Biochemist: What is the starting design, and how does it sit?

Structural biologist: It is a nanobody against a DUF3263 domain-containing protein from Streptomycetaceae. Every structure and binding effect we discuss is computed, not measured.

Biochemist: The target sequence is MTVDTPDPAPSEDPDGQVGAPDPESDPDPEAGLSERDLAVLAVERRGWPGPGAKERAIRERLGLSPTRYYQQLNALLDDPRALEHDPVTVNRLRRIRDERRGRR

The starting binder is QVQLVESGGGLVQPRGSLRLSCAASGFTISDIFVSWYRQAPGKEREMVSTILDGSGYTNYSDSVKGRFTISRDNAKNTVYLHMNSLKPEDTAVYYCNADINYDDPWGQGTQVTVSS

Structural biologist: Numbering is sequential along each chain, not an antibody scheme. The binder's CDR2 lies against the target helix bearing E35, L38, A39 and A42. CDR1's F33 rests on target V43, R61 and L62, while binder D31 and D99 form salt bridges with target R45 and R46, respectively.

Biochemist: The first round is L52->Y in CDR2, where leucine touches target A39 and A42. Is binding gained or reduced?

Structural biologist: Gained, by a large predicted margin, making this the incumbent. Tyrosine keeps both contacts, adds target L38 and hydrogen-bonds to R45. The small alanines probably leave room for a ring whose hydroxyl reaches the arginine. Binder S55 also engages target E35, although some hydrogen bonds to R61 disappear.

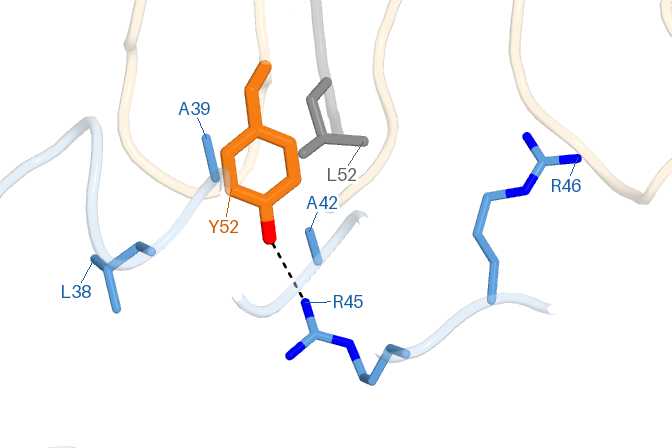
L52->Y beside target L38, A39, A42, R45 and R46, with the old side chain gray, the new orange and the target blue. Only one of the repeated predictions is pictured each time, with dashes for its possible hydrogen bonds; the text goes by what most predictions agree on, which may be fewer bonds.

Biochemist: Next, Y52->N replaces that ring and its bond to target R45. Is this a better binder than the incumbent?

Structural biologist: No, it is predicted to be far poorer, with no reliable pose. Asparagine can hydrogen-bond but is presumably too short to cover the patch and reach the arginine.

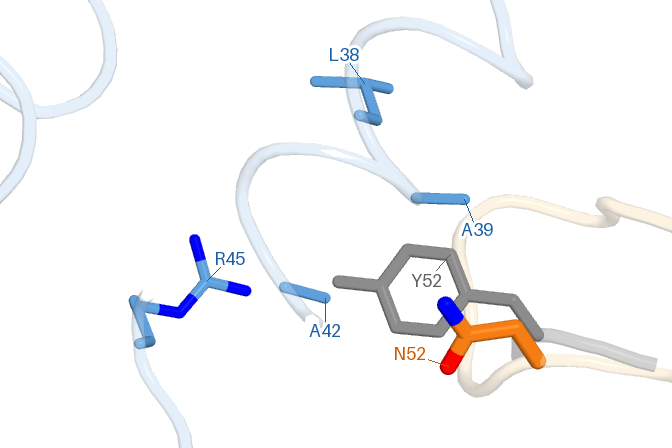
Y52->N with target L38, A39, A42 and R45.

Biochemist: Take S55->L, N59->L and Y102->R. S55 touches target L38 and bonds to E35's backbone; N59 touches target R61 and L62 and bonds to E60's backbone; CDR3's Y102 has no lasting contact. Would binding differ?

Structural biologist: Yes, it is expected to be much weaker, and the model finds no convincing placement. Leucine side chains cannot supply those hydrogen bonds, but no single mutation can be blamed.

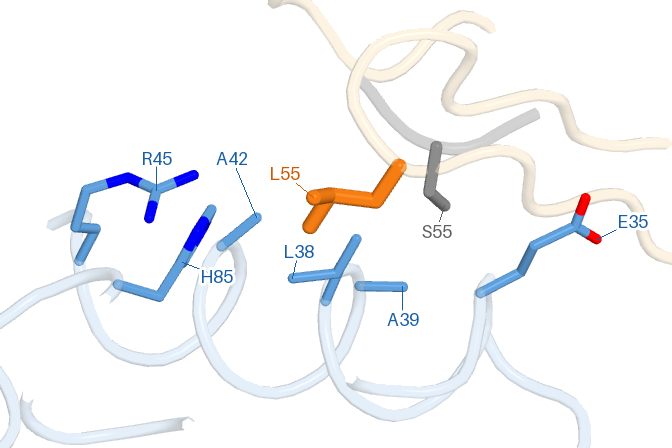
S55->L overlaid on the earlier pose, near target E35, L38 and A39.

Biochemist: Would S30->N, Y52->L and N101->R compromise the hold? S30 has no regular partner, Y52 covers the alanine patch, and N101 grazes target R46.

Structural biologist: Yes, severely, in the prediction. Positions 30 and 101 gain nothing, while leucine gives up target L38 and R45. That reverses the first round's change, so I suspect it most.

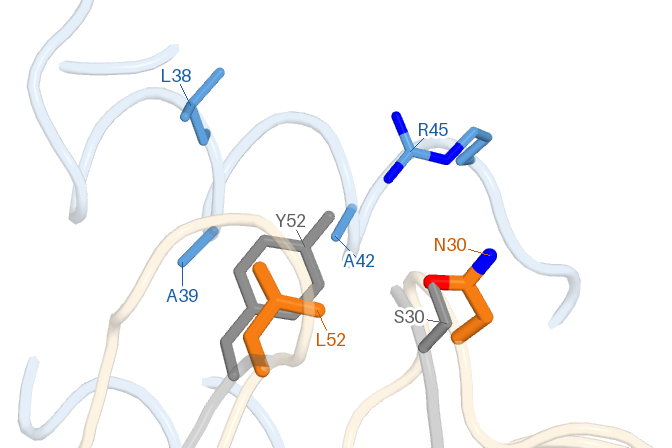
Y52->L and S30->N, with target L38, A39, A42 and R45.

Biochemist: Classify D31->S, N59->Q and Y102->D. D31 pairs with target R45, N59 bonds to the target backbone, and Y102 is unengaged.

Structural biologist: Affinity-reducing, as modelled. The salt bridge goes, and glutamine touches target L62 and G63 without the backbone bond. Aspartate's new contact with target P49 apparently doesn't compensate.

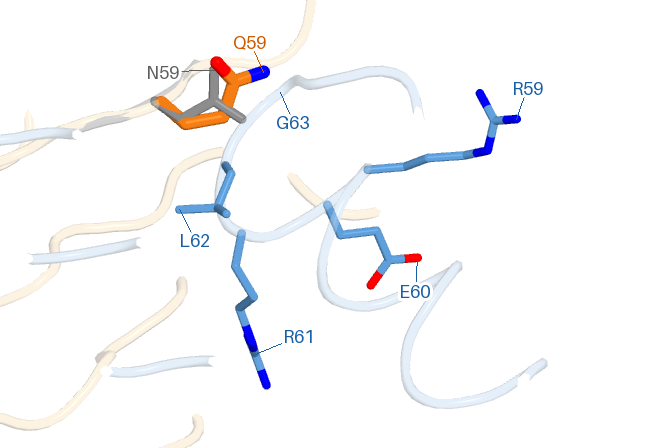
N59->Q near target E60, R61, L62 and G63.

Biochemist: Does S55->H alone, replacing the serine against target E35 and L38, improve binding?

Structural biologist: No, predicted binding is much worse, without a trustworthy pose. A ring may crowd the helix where serine fits closely enough to bond to the backbone.

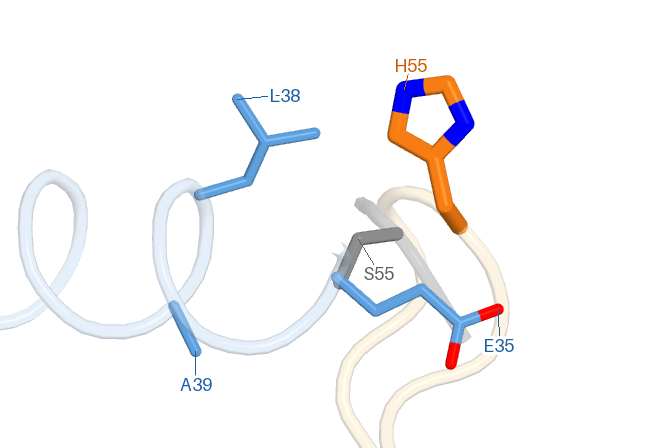
S55->H superimposed on the earlier pose, beside target E35, L38 and A39.

Biochemist: CDR3's D103 makes no consistent target contact. Is binding gained or reduced with D103->G?

Structural biologist: Neither; the prediction is about level, so the incumbent stays. Glycine makes no contact either, and shifts elsewhere, including binder N97 replacing D99 as a polar partner of target R61, seem to balance.

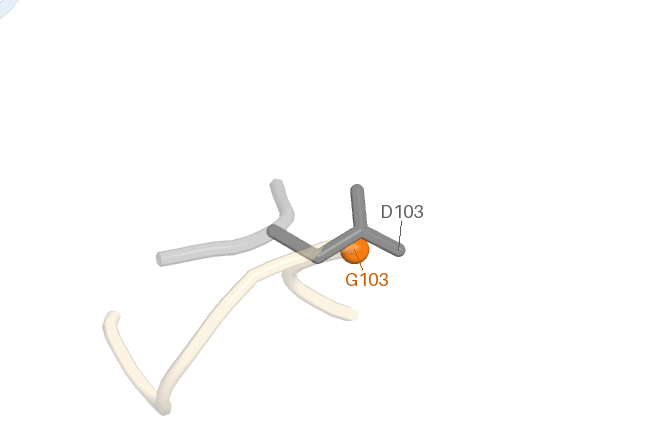
D103->G, with no target residue close enough to draw.

Biochemist: Now Y52->V, S55->F and Y57->V. The first two sit on the helix; Y57 touches target E35, R36, A39 and L62, bonding to L62's backbone. Is this version better?

Structural biologist: No, far poorer by prediction, and its placement is uncertain. Shrinking both tyrosines while enlarging the serine plausibly spoils CDR2's fit, though the effects are inseparable.

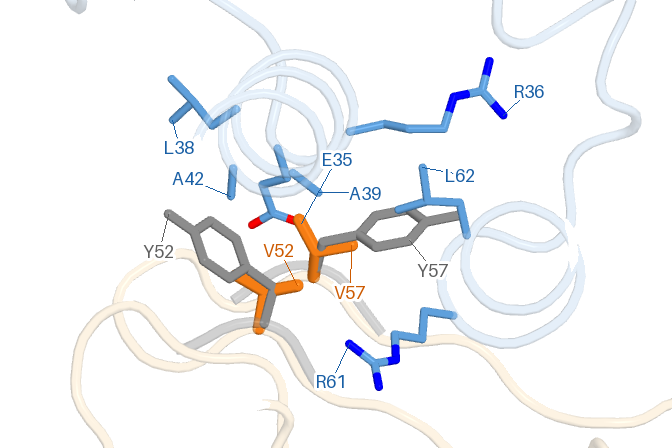
Y57->V and Y52->V placed on the earlier pose, with target E35, R36, L38, A39, A42 and L62.

Biochemist: Would T50->N, Y52->H and Y102->E alter binding? T50 leans on target R61, Y52 reaches R45, and Y102 remains free.

Structural biologist: Yes, computed binding is far weaker. Asparagine bonds to target E60's backbone, and glutamate finds no partner. Histidine touches target A39 and R61 but misses L38, A42 and R45, and binder D31 loses its salt bridge. Perhaps just any ring won't do at 52, though it isn't changed alone.

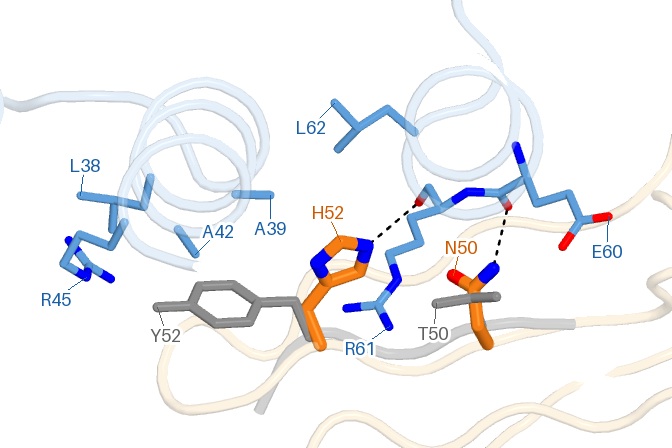
Y52->H and T50->N among target A39, A42, R45, E60 and R61.

Biochemist: Would S55->A, N59->I and D99->R compromise the hold? S55 and N59 bond to the target backbone, and D99 pairs with target R46 and R61.

Structural biologist: Very likely; predicted binding falls sharply and no dependable pose emerges. Two hydrogen-bonding side chains vanish and a positive charge faces two arginines, any of which could contribute.

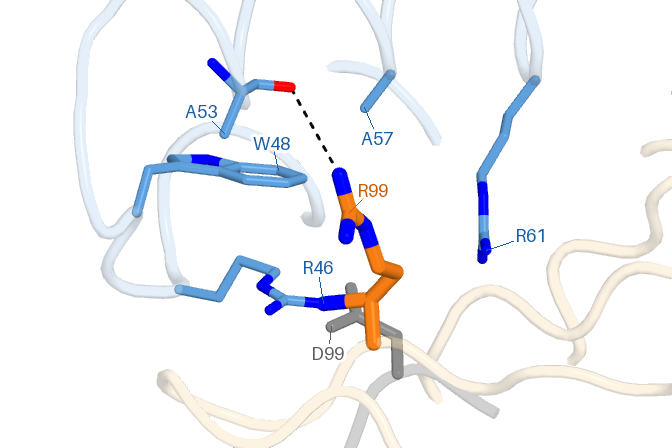
D99->R near target R46, W48 and R61.

Biochemist: CDR1's S35 only brushes target R61. How would you classify S35->Y?

Structural biologist: Affinity-enhancing in the prediction, and it becomes the incumbent. Tyrosine lies against R61 and hydrogen-bonds to it. Rings suit arginine's long, flat-ended side chain, which may outweigh binder D99 losing its salt bridge to target R46.

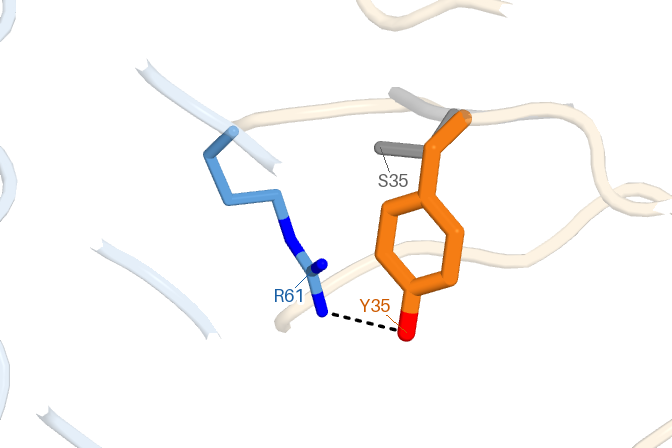
S35->Y beside target R61.

Biochemist: On that background, does Y52->L alone improve binding? The tyrosine still contacts target L38, A39, A42 and R45.

Structural biologist: No, the modelled binding is far worse, with no credible pose. The gain at binder position 35 apparently cannot substitute for this tyrosine's reach.

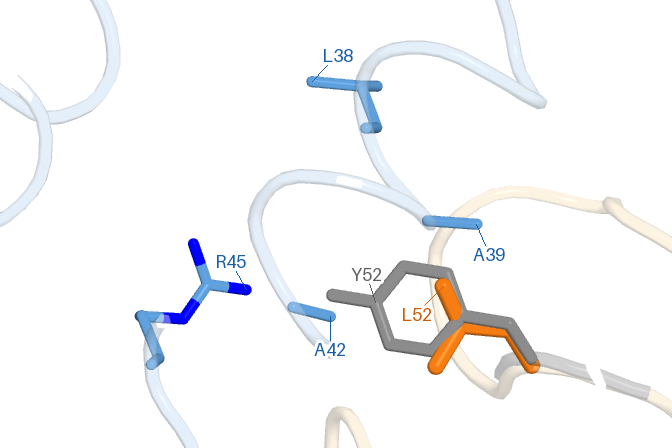
Y52->L overlaid on the earlier pose, with target L38, A39, A42 and R45.

Biochemist: Is binding gained or reduced with S55->K, replacing the serine bonded to target E35's backbone?

Structural biologist: Greatly reduced, the prediction says, and the pose is unresolved. Lysine might seem a natural partner for glutamate, but this spot probably rewards a close backbone fit over charge pairing.

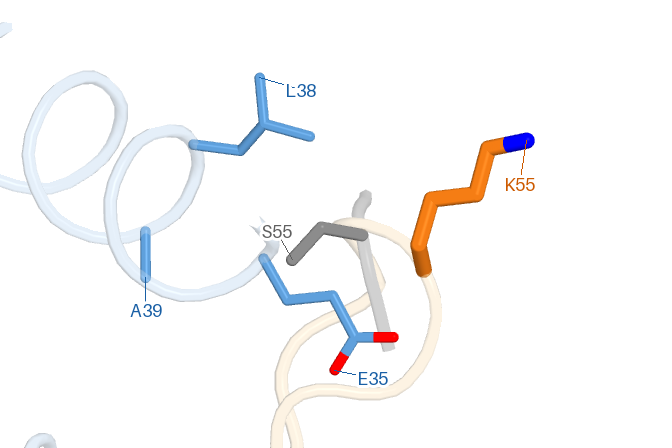
S55->K near target E35, L38 and A39.

Biochemist: And S55->Y, at the same contact with target E35 and L38: is that a better binder?

Structural biologist: No, it is expected to be much poorer, again without a settled pose. The hydroxyl survives, but presumably on too large a frame to sit where serine's does.

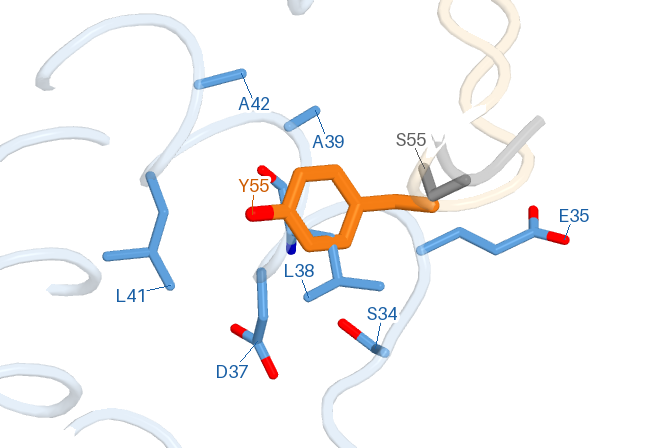
S55->Y set onto the earlier pose, near target S34, E35, L38 and A39.

Biochemist: Would Y35->S, S55->G and N101->R make a difference? Y35 holds target R61, S55 holds E35, and N101 now lacks a stable contact.

Structural biologist: Yes, predicted binding is much weaker. Serine barely reaches target R61, glycine only skims E35 and L38, and arginine finds nothing. Binder D99 regains target R46, but losing two close fits likely costs more.

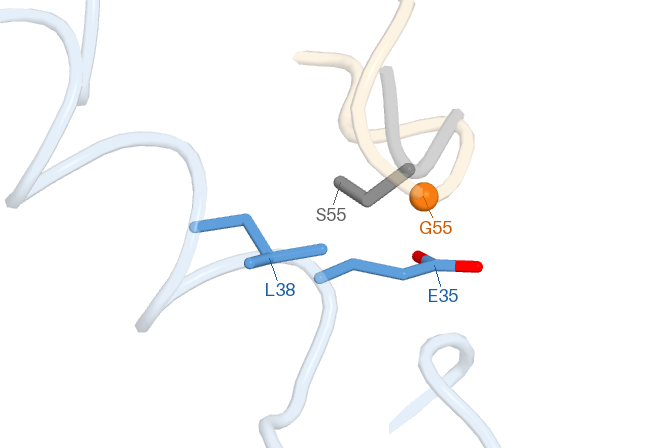
S55->G with the old binder laid onto the new pose, beside target E35 and L38.

Biochemist: Would I29->F, D53->T and Y57->W compromise the hold? I29 and D53 have no persistent target contacts; Y57 spans target E35, R36, A39 and L62.

Structural biologist: Unlikely; the hold is predicted to tighten, and all three carry forward. Tryptophan drops the backbone bond to target L62 but keeps the packing and adds L64. Framework Y37 and M47 gain contacts with target R61 and G63, respectively. The broader ring is a plausible cause, but F29 and T53, though still out of contact, could be shaping the loops.

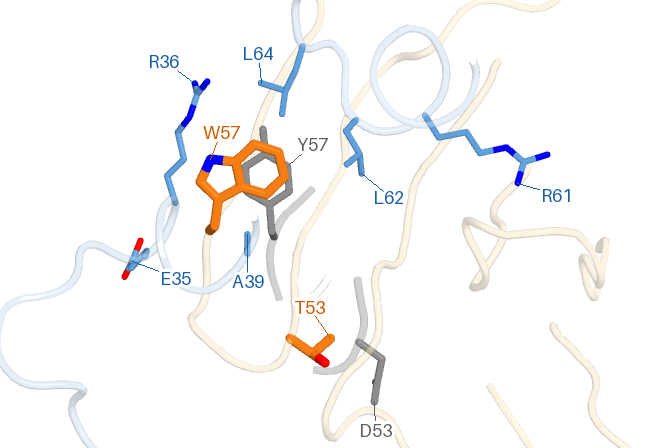
Y57->W and D53->T, with target E35, R36, A39, L62 and L64.

Biochemist: Which design is best overall?

Structural biologist: That one, carrying I29->F, S35->Y, L52->Y, D53->T and Y57->W. It has a confidently modelled interface and far better predicted binding than the start.

Its sequence is QVQLVESGGGLVQPRGSLRLSCAASGFTFSDIFVYWYRQAPGKEREMVSTIYTGSGWTNYSDSVKGRFTISRDNAKNTVYLHMNSLKPEDTAVYYCNADINYDDPWGQGTQVTVSS

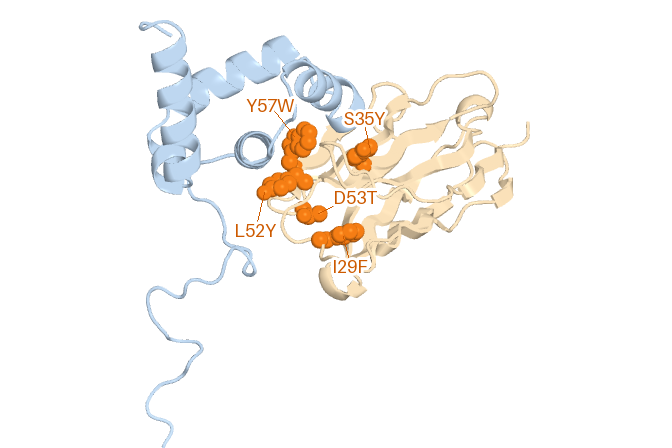
The final complex, target pale blue and binder pale orange, with side chains that differ from the start as orange spheres.

Biochemist: So what does this target want from a binder?

Structural biologist: The predictions favor aromatic side chains around a small polar one. Tyrosine at 52 covers target L38, A39 and A42 and bonds to R45, while serine at 55 fits against E35's backbone. Tyrosine at 35 lies on target R61. Those three have single-mutation support.

With less direct evidence, they favor a broad ring at 57 reaching target L62 and L64, asparagine at 59 for backbone bonds, and aspartate at 31 opposite R45. Binder F33 and CDR3 also contribute contacts, with I100 and N101 on target R46 and W48, and D104 paired with R61.

They argue against shortening 52, putting bulk at 55 and, more tentatively, stripping away backbone hydrogen bonds or pointing positive charge at the target's arginines.